Mutating a nanobody against a molybdopterin-binding protein

The target was a molybdopterin-binding protein from Bacteroidota, possibly a single domain of it. Its site combined a strand and loop stretch, a helical patch and a nearby loop. The binder was a 114-residue nanobody. All structures and binding changes were computed from predicted interfaces, not measured.

Target sequence: MKKISIAIALFISTQTMAQTPLAPTENFSIEGKTDQPKTISLTDLKGLAVVHIDSLVITNHLHQKKSVLKNITGVLLKDVLEKVIITQPNPKLLSEYYFVCIASDNYKAVFSWNELFNNELGKHVMIITGVDGKTGQAMDSRIALISPTDEATGRRYVKGLQKIIIERAL

Starting nanobody: QVQLVESGGGLVQAEGSLRLSCLVSGDVSSSAIYGWYRQAPGKQREFVARIFSNGLKMYADSVRGRFTISKDNSKKTLYLQMGSLQPEDTAVYYCRLTSFGDYWGQGTQVTVSS

Predicted structure:
Amino acid sequence: MKKISIAIALFISTQTMAQTPLAPTENFSIEGKTDQPKTISLTDLKGLAVVHIDSLVITNHLHQKKSVLKNITGVLLKDVLEKVIITQPNPKLLSEYYFVCIASDNYKAVFSWNELFNNELGKHVMIITGVDGKTGQAMDSRIALISPTDEATGRRYVKGLQKIIIERAL
Amino acid sequence: QVQLVESGGGLVQAEGSLRLSCLVSGDVSSSAIYGWYRQAPGKQREFVARIFSNGLKMYADSVRGRFTISKDNSKKTLYLQMGSLQPEDTAVYYCRLTSFGDYWGQGTQVTVSS
């Protein structure tokens, strides 16, 4: 009675695609369709006009509250990007350009050139460097991006901003 | 055509208060953004405060906690309540309205004496 069972242990390595952890960032790069790629530090942002928002509710795509950011300080994204020369053969083609904003955990949000430079959206999209009275190294993500007038503000909330890639539509 | 008329400027002592008004006439989109800007002598015009169509308010860091922007839709009037005024707040203050058009008022002088 009872066979000697050789148990072949099949190691099924369930490789869940590991999410890249959010690492706080102290600088970000601007790359892609530019002749002058740049690394922008927290110190580099100090030369720009600083703006403040008292609070912003962060919602998911279902408009459910996830968090509230308070005492938000930062600079307009358009003011940062105005320092960058976009490589383009004709200024009329700028309407085909967009910016891919990438977090340290690979979360991505996109803004068109038209949204930032030819629309009212450019008046409120911010790179934030202070929240809840914390700034610089004391701020959890150190550098983040918000679009405060979005209906679902979490959609374009980029924590730990790492790079902005300038691209042209195909 | 949209027109903007500022009022309420004047001379005030440091630590004093003023309320600026901007009367808006003409057809204005419900998506319009209302703002206040200022220009001190020898300086470029600078952003002070903005109110978006969803009611979000944004301030220059230099005025946060001292200035409050508000809007009364029934009176078609934009306000700037200015408190704890300092000599560096001395400027011509301009009302601005943006939507698909960009409109400016003529400005009202604010002078803060020490």

Numbering is sequential along each chain and follows no antibody scheme. On the target, the strand and loop stretch ran from Val50 to Leu56, the helical patch carried Glu120, Lys123 and His124, and the loop held Pro148 and Thr149. All mutations were in the nanobody, each round starting from the best design so far.

Round 1. The CDR2 mutation p.Phe52Gly was predicted to boost binding. The phenylalanine ring had rested against target Lys123, His124 and Thr149, whereas glycine only grazed Glu120 and His124. Its neighbours gained contacts, however: nanobody Arg50 and Leu56 reached target His124, and nanobody Asn54 reached Thr149. Removing the ring probably let the loop settle closer. Gly52 was kept.

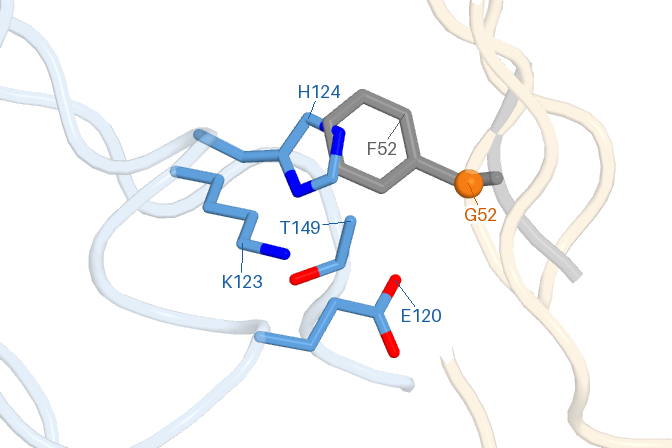
The p.Phe52Gly mutation beside target Glu120, Lys123, His124 and Thr149, with the old side chain gray, the new one orange and target residues blue. In every panel, a dashed line is a polar contact in that particular model; the text goes by what most predictions agree on, which may be fewer bonds.

Round 2. With p.Tyr59Trp in CDR2, the design ranked worse. The main-chain hydrogen bond to target His52 survived, and the larger ring added contacts with target His52 and Asp54, but nanobody Asn54 lost touch with Thr149. The extra bulk may have shifted the loop. Tyr59 stayed.

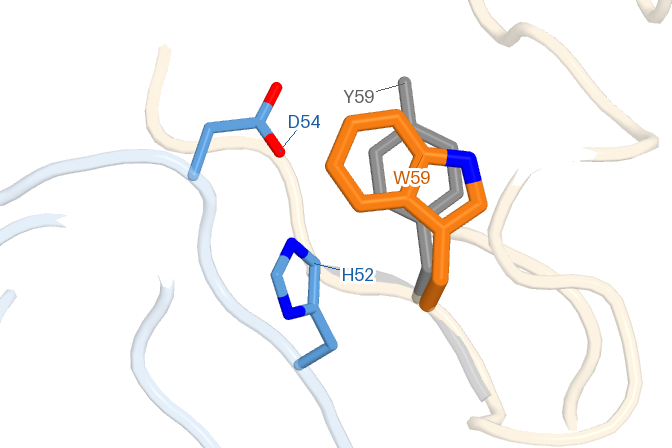
The p.Tyr59Trp mutation with target His52 and Asp54.

Round 3. The CDR2 mutation p.Arg50Ser was predicted to diminish binding greatly. Arginine had hydrogen-bonded to the backbone of target Lys123 and lain against Lys123 and His124. The serine variant could not be placed reliably on the target, perhaps because serine could not replace those interactions. It was discarded.

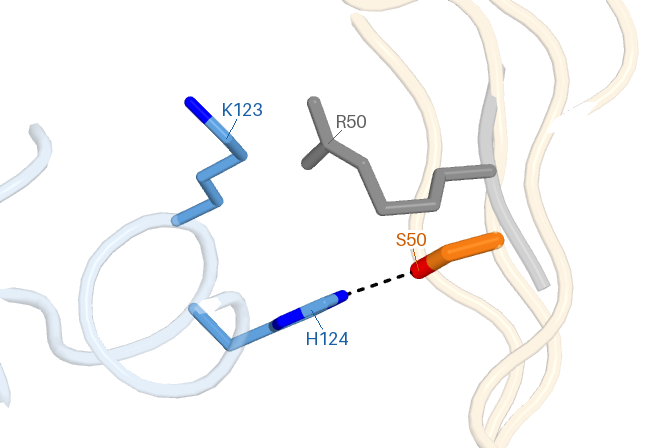
The p.Arg50Ser mutation with target Lys123 and His124.

Round 4. After p.Thr98His in CDR3, predicted binding was improved. Threonine had been hydrogen-bonded to target Lys123, while histidine made no persistent contact. Elsewhere, nanobody Ile33 gained contact with Lys123, and nanobody Arg64 lost its hydrogen bond to target His52. These changes did not clearly explain the gain. His98 was carried forward.

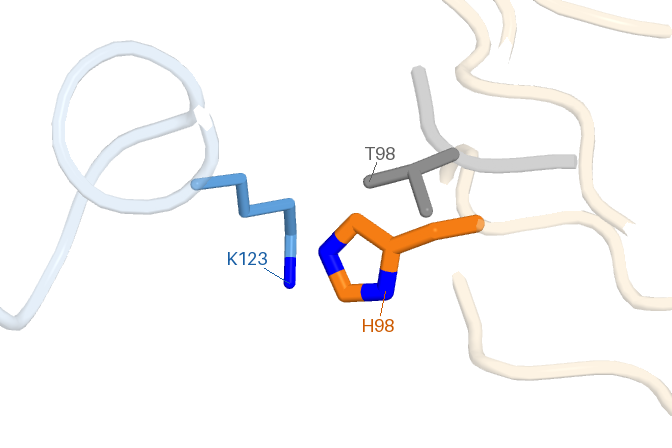
The p.Thr98His mutation with target Lys123.

Round 5. Together, p.Arg50Glu and p.Met58Thr in CDR2 ranked far worse, and no dependable binding geometry emerged. The first reversed the charge of the residue bonded to the backbone of target Lys123. The second shortened a methionine that had nestled among target Val51, Ile53, Leu76, His124 and Met126. Either could have been responsible, and neither was kept.

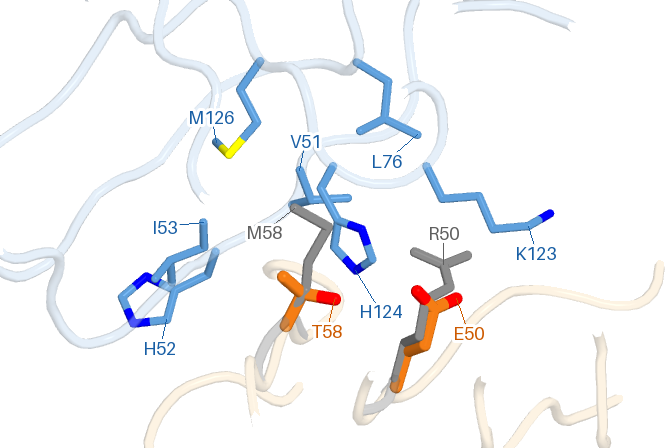
The p.Arg50Glu and p.Met58Thr variant laid onto the earlier design's pose, with target Val51, Ile53, Leu76, Lys123, His124 and Met126.

Round 6. On its own, p.Met58Trp sharply reduced predicted binding. The variant's position on the target was uncertain. Methionine's slender, flexible chain probably fitted the largely hydrophobic patch around target Val51, Ile53 and Met126 in a way that a broad, rigid ring could not. Met58 remained.

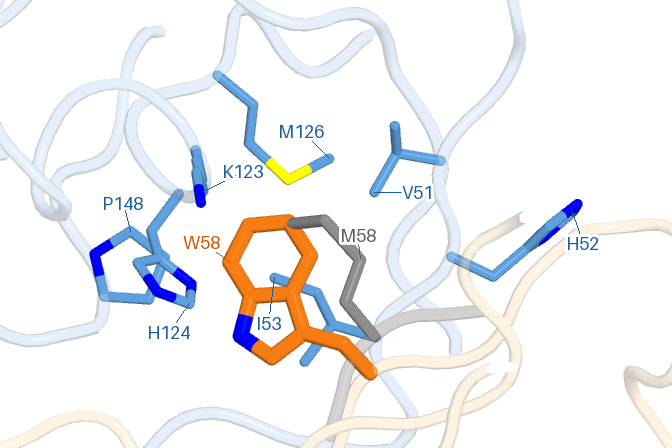
The p.Met58Trp mutation with target Val51, His52, Ile53, Lys123, His124, Met126 and Pro148.

Round 7. The mutation p.Arg50Lys ranked far worse. Lysine kept the positive charge and the hydrogen bond to the backbone of target Lys123, but leaned on His124 instead of Lys123, while nanobody Arg64 regained its bond to target His52. Such small shifts did not account for the large loss, though positive charge alone was evidently insufficient. Arg50 stayed.

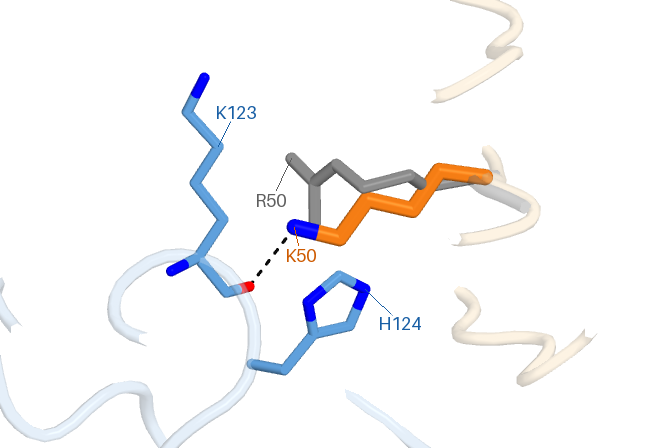
The p.Arg50Lys mutation with target Lys123 and His124.

Round 8. Combining p.Ser53Thr and p.Leu56Gln in CDR2 was predicted to diminish binding severely, and left no trustworthy pose. Serine had hydrogen-bonded to target Glu120 through both backbone and side chain, and leucine had touched target Ile53, His124 and Pro148. Branching at the first position or a long polar chain at the second might have disturbed the fit. Both were dropped.

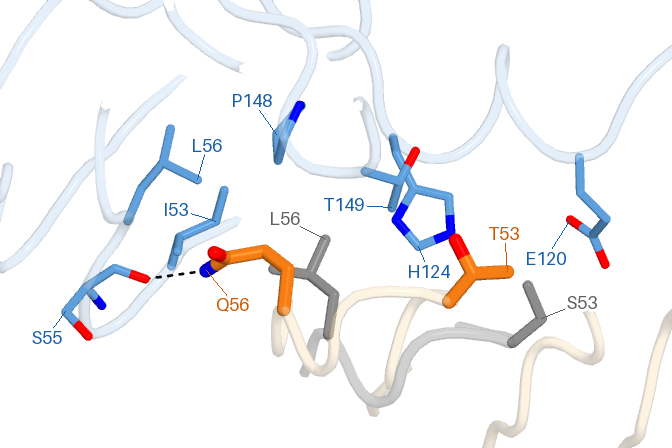
The p.Ser53Thr and p.Leu56Gln mutations with target Ile53, Ser55, Leu56, Glu120, His124, Pro148 and Thr149.

Round 9. With p.Gly52Thr and p.His98Gln, predicted binding was greatly reduced. Threonine pressed against target His124, which glycine had only brushed, and glutamine formed a new hydrogen bond to Glu120. Nanobody Arg64 also bonded to target Thr73. However, nanobody Ser53 lost its bonds to Glu120, and Ile33 parted from Lys123. Crowding at position 52 was a plausible cause, although it was not isolated. The pair was rejected.

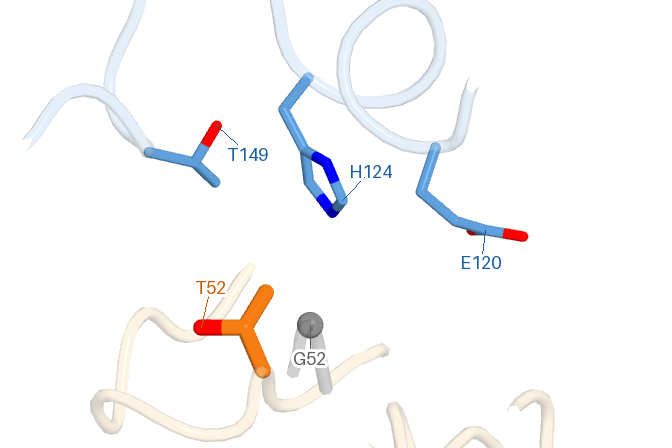
The p.Gly52Thr mutation with target Glu120, His124 and Thr149.

Round 10. The single mutation p.Gly52Tyr ranked far worse. It returned a ring to the space beside target Glu120 and His124, and the complex could no longer be modelled with confidence. Together with rounds 1 and 9, this suggested that the loop fitted best without a side chain here. Gly52 was retained.

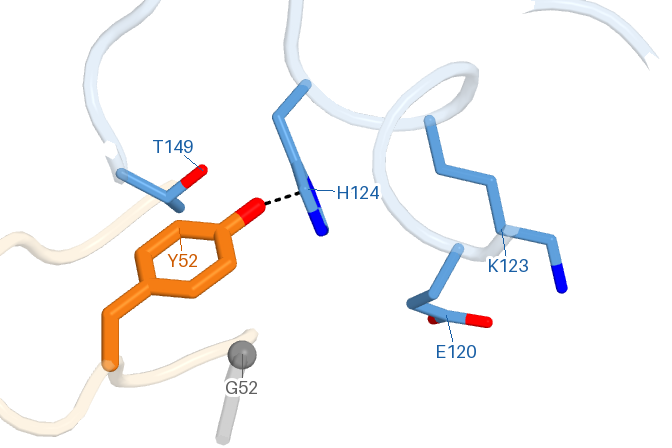
The p.Gly52Tyr mutation with target Glu120, Lys123, His124 and Thr149.

Round 11. Predicted binding fell steeply with p.Asn54Thr and p.Leu56Met in CDR2. Both new residues kept their predecessors' partners: target Thr149 for position 54, and target Ile53, His124 and Pro148 for position 56. Nanobody Ser53 lost its backbone hydrogen bond to Glu120, while Arg64 gained a bond to target His52. The contacts left the size of the loss unexplained. Neither mutation was kept.

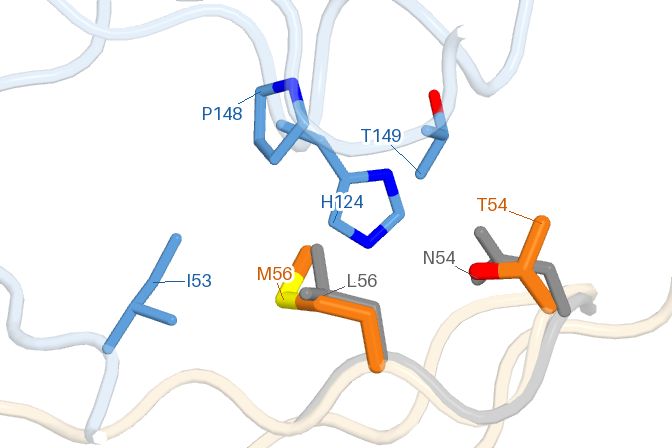
The p.Asn54Thr and p.Leu56Met mutations with target Ile53, His124, Pro148 and Thr149.

Round 12. The pair p.Arg50Asp and p.Leu56Thr was predicted to boost binding. Aspartate gave up arginine's bond to the backbone of target Lys123 and hydrogen-bonded to His124, despite lying near the like-charged Glu120. Threonine stayed against target Ile53 and traded His124 and Pro148 for target Leu56. Nanobody Asn54 now bonded to the backbone of Pro148, Asp61 bonded to target His52, and Ile33 moved from Lys123 to His124. Nanobody Phe47 lost contact with target Val51, and Ser53 lost its backbone bond to Glu120. The shorter side chains apparently allowed a different fit, though neither could be credited alone. Both were carried forward.

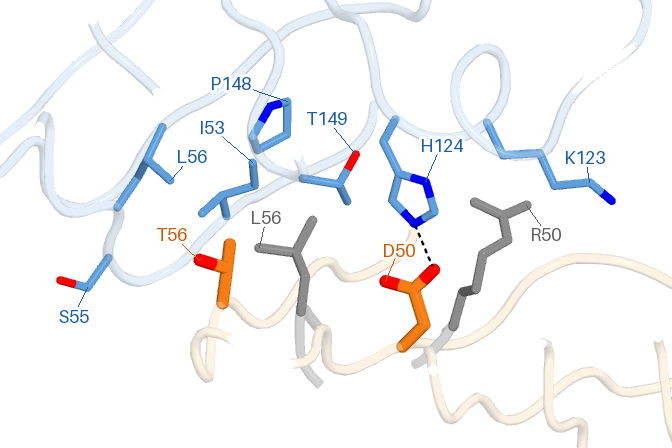
The p.Arg50Asp and p.Leu56Thr mutations with target Ile53, Ser55, Leu56, Lys123, His124, Pro148 and Thr149.

Round 13. After p.Thr56Val and p.His98Val, predicted binding was essentially unchanged. Val56, similar in shape to threonine, kept target Ile53 and Leu56 and added Pro148 and Thr149. Val98 touched target Glu120, as histidine did by this stage. Unless the effects cancelled, neither the hydroxyl nor the imidazole was essential. The best design so far stood.

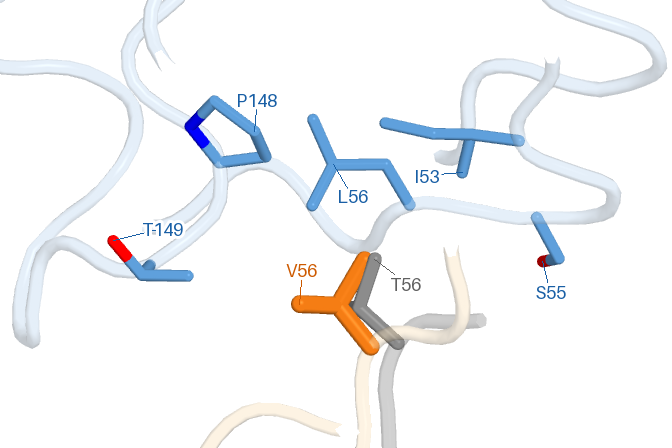
The p.Thr56Val mutation with target Ile53, Ser55, Leu56, Pro148 and Thr149.

Round 14. The mutation p.Asp50Glu ranked worse. Glutamate kept the hydrogen bond to target His124 and remained near Glu120. However, nanobody Ile33 lost both of those residues, Thr56 lost target Leu56, and nanobody Asp102 brought more negative charge near Glu120. The extra methylene may have nudged the surfaces out of register. Asp50 stayed.

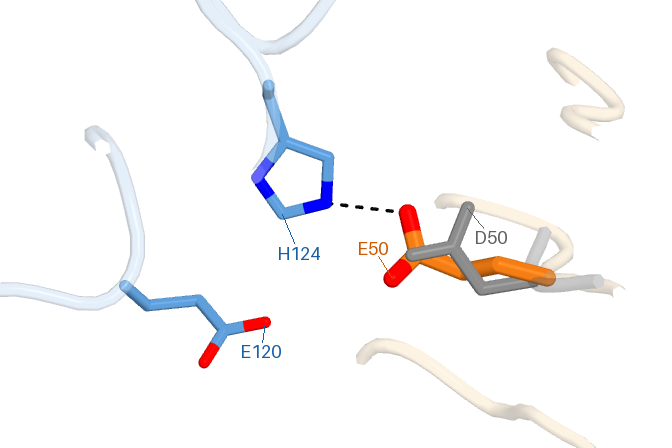
The p.Asp50Glu mutation with target Glu120 and His124.

Round 15. Pairing p.Ile33Ser in CDR1 with p.Arg96Tyr in CDR3 reduced predicted binding. Serine still touched target Glu120 but no longer reached His124. Tyrosine only skimmed Lys123, removing arginine's like-charge approach to it but also its salt bridge with Glu120. Nanobody Asp61 lost its bond to target His52, and Thr56 lost target Leu56. Restored contacts from nanobody Ser53 to Glu120 and Phe47 to Val51 apparently did not compensate. The effects could not be separated, and both mutations were discarded.

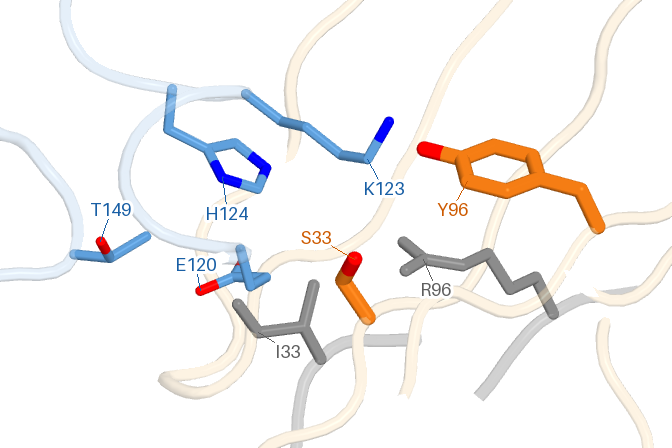
The p.Ile33Ser and p.Arg96Tyr mutations with target Glu120, Lys123, His124 and Thr149.

Round 16. With p.Tyr59Phe, the design ranked about the same. Phenylalanine preserved the main-chain bond to target His52 and added contact with target Asp54. The hydroxyl therefore seemed dispensable, as expected for a residue interacting through its backbone. Tyr59 was left in place.

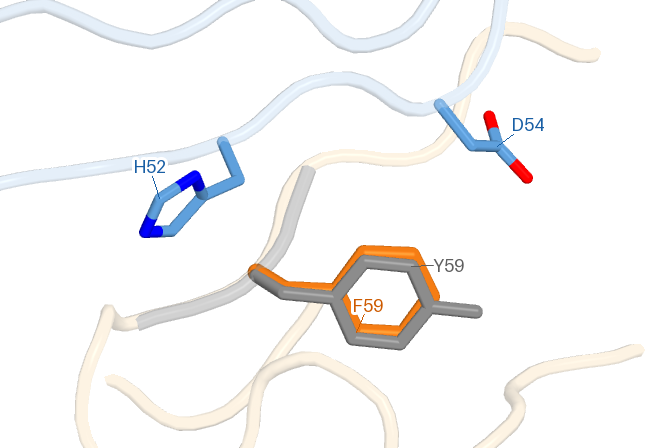
The p.Tyr59Phe mutation with target His52 and Asp54.

Round 17. The mutation p.Asp50Val was predicted to diminish binding greatly, and no credible pose was found. Valine removed the negative charge near target Glu120, but its nonpolar side chain could not hydrogen-bond to His124. That polar interaction was probably worth more than the repulsion cost. Asp50 was retained.

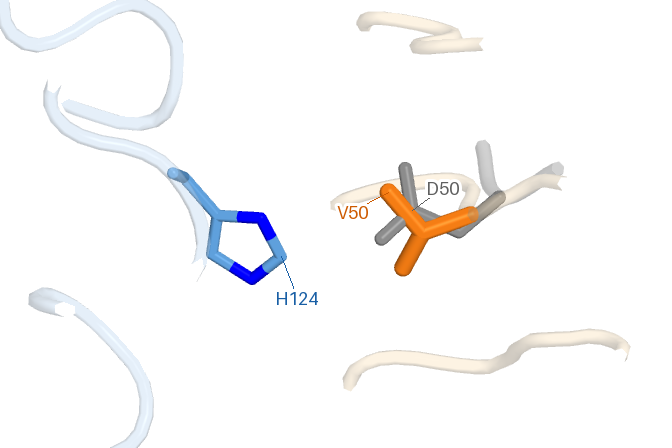
The p.Asp50Val mutation with target His124.

The best design overall came from round 12 and carried p.Arg50Asp, p.Phe52Gly, p.Leu56Thr and p.Thr98His. It ranked far better than the starting nanobody, and its interface was predicted with confidence.

Final nanobody: QVQLVESGGGLVQAEGSLRLSCLVSGDVSSSAIYGWYRQAPGKQREFVADIGSNGTKMYADSVRGRFTISKDNSKKTLYLQMGSLQPEDTAVYYCRLHSFGDYWGQGTQVTVSS

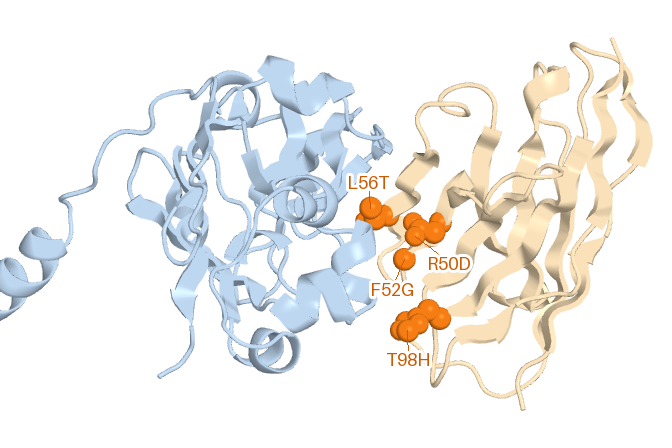
The whole final complex, with the target pale blue, the nanobody pale orange and side chains that differ from the start shown as orange spheres.

Against this target, the predictions favored a compact CDR2. Nanobody position 52 did best as glycine, and Met58 supplied a flexible hydrophobic chain against target Val51, Ile53 and His124. Position 50 needed a well-matched polar side chain: aspartate bonded to target His124 did best, alongside a small branched residue at position 56, threonine or probably valine. Nanobody Asn54 bonded to the backbone of target Pro148.

On either side, nanobody Tyr59 and Asp61 made main-chain bonds with target His52 and Val50, while Ile33 and Arg96 met the helical patch through nonpolar contact and a salt bridge to Glu120. Position 59 accepted tyrosine or phenylalanine, and histidine was preferred to threonine at 98. The predictions disfavored rings at 52, tryptophan at 58 or 59, and serine, lysine, valine or glutamate at 50. Added contacts alone were no guarantee of better predicted binding.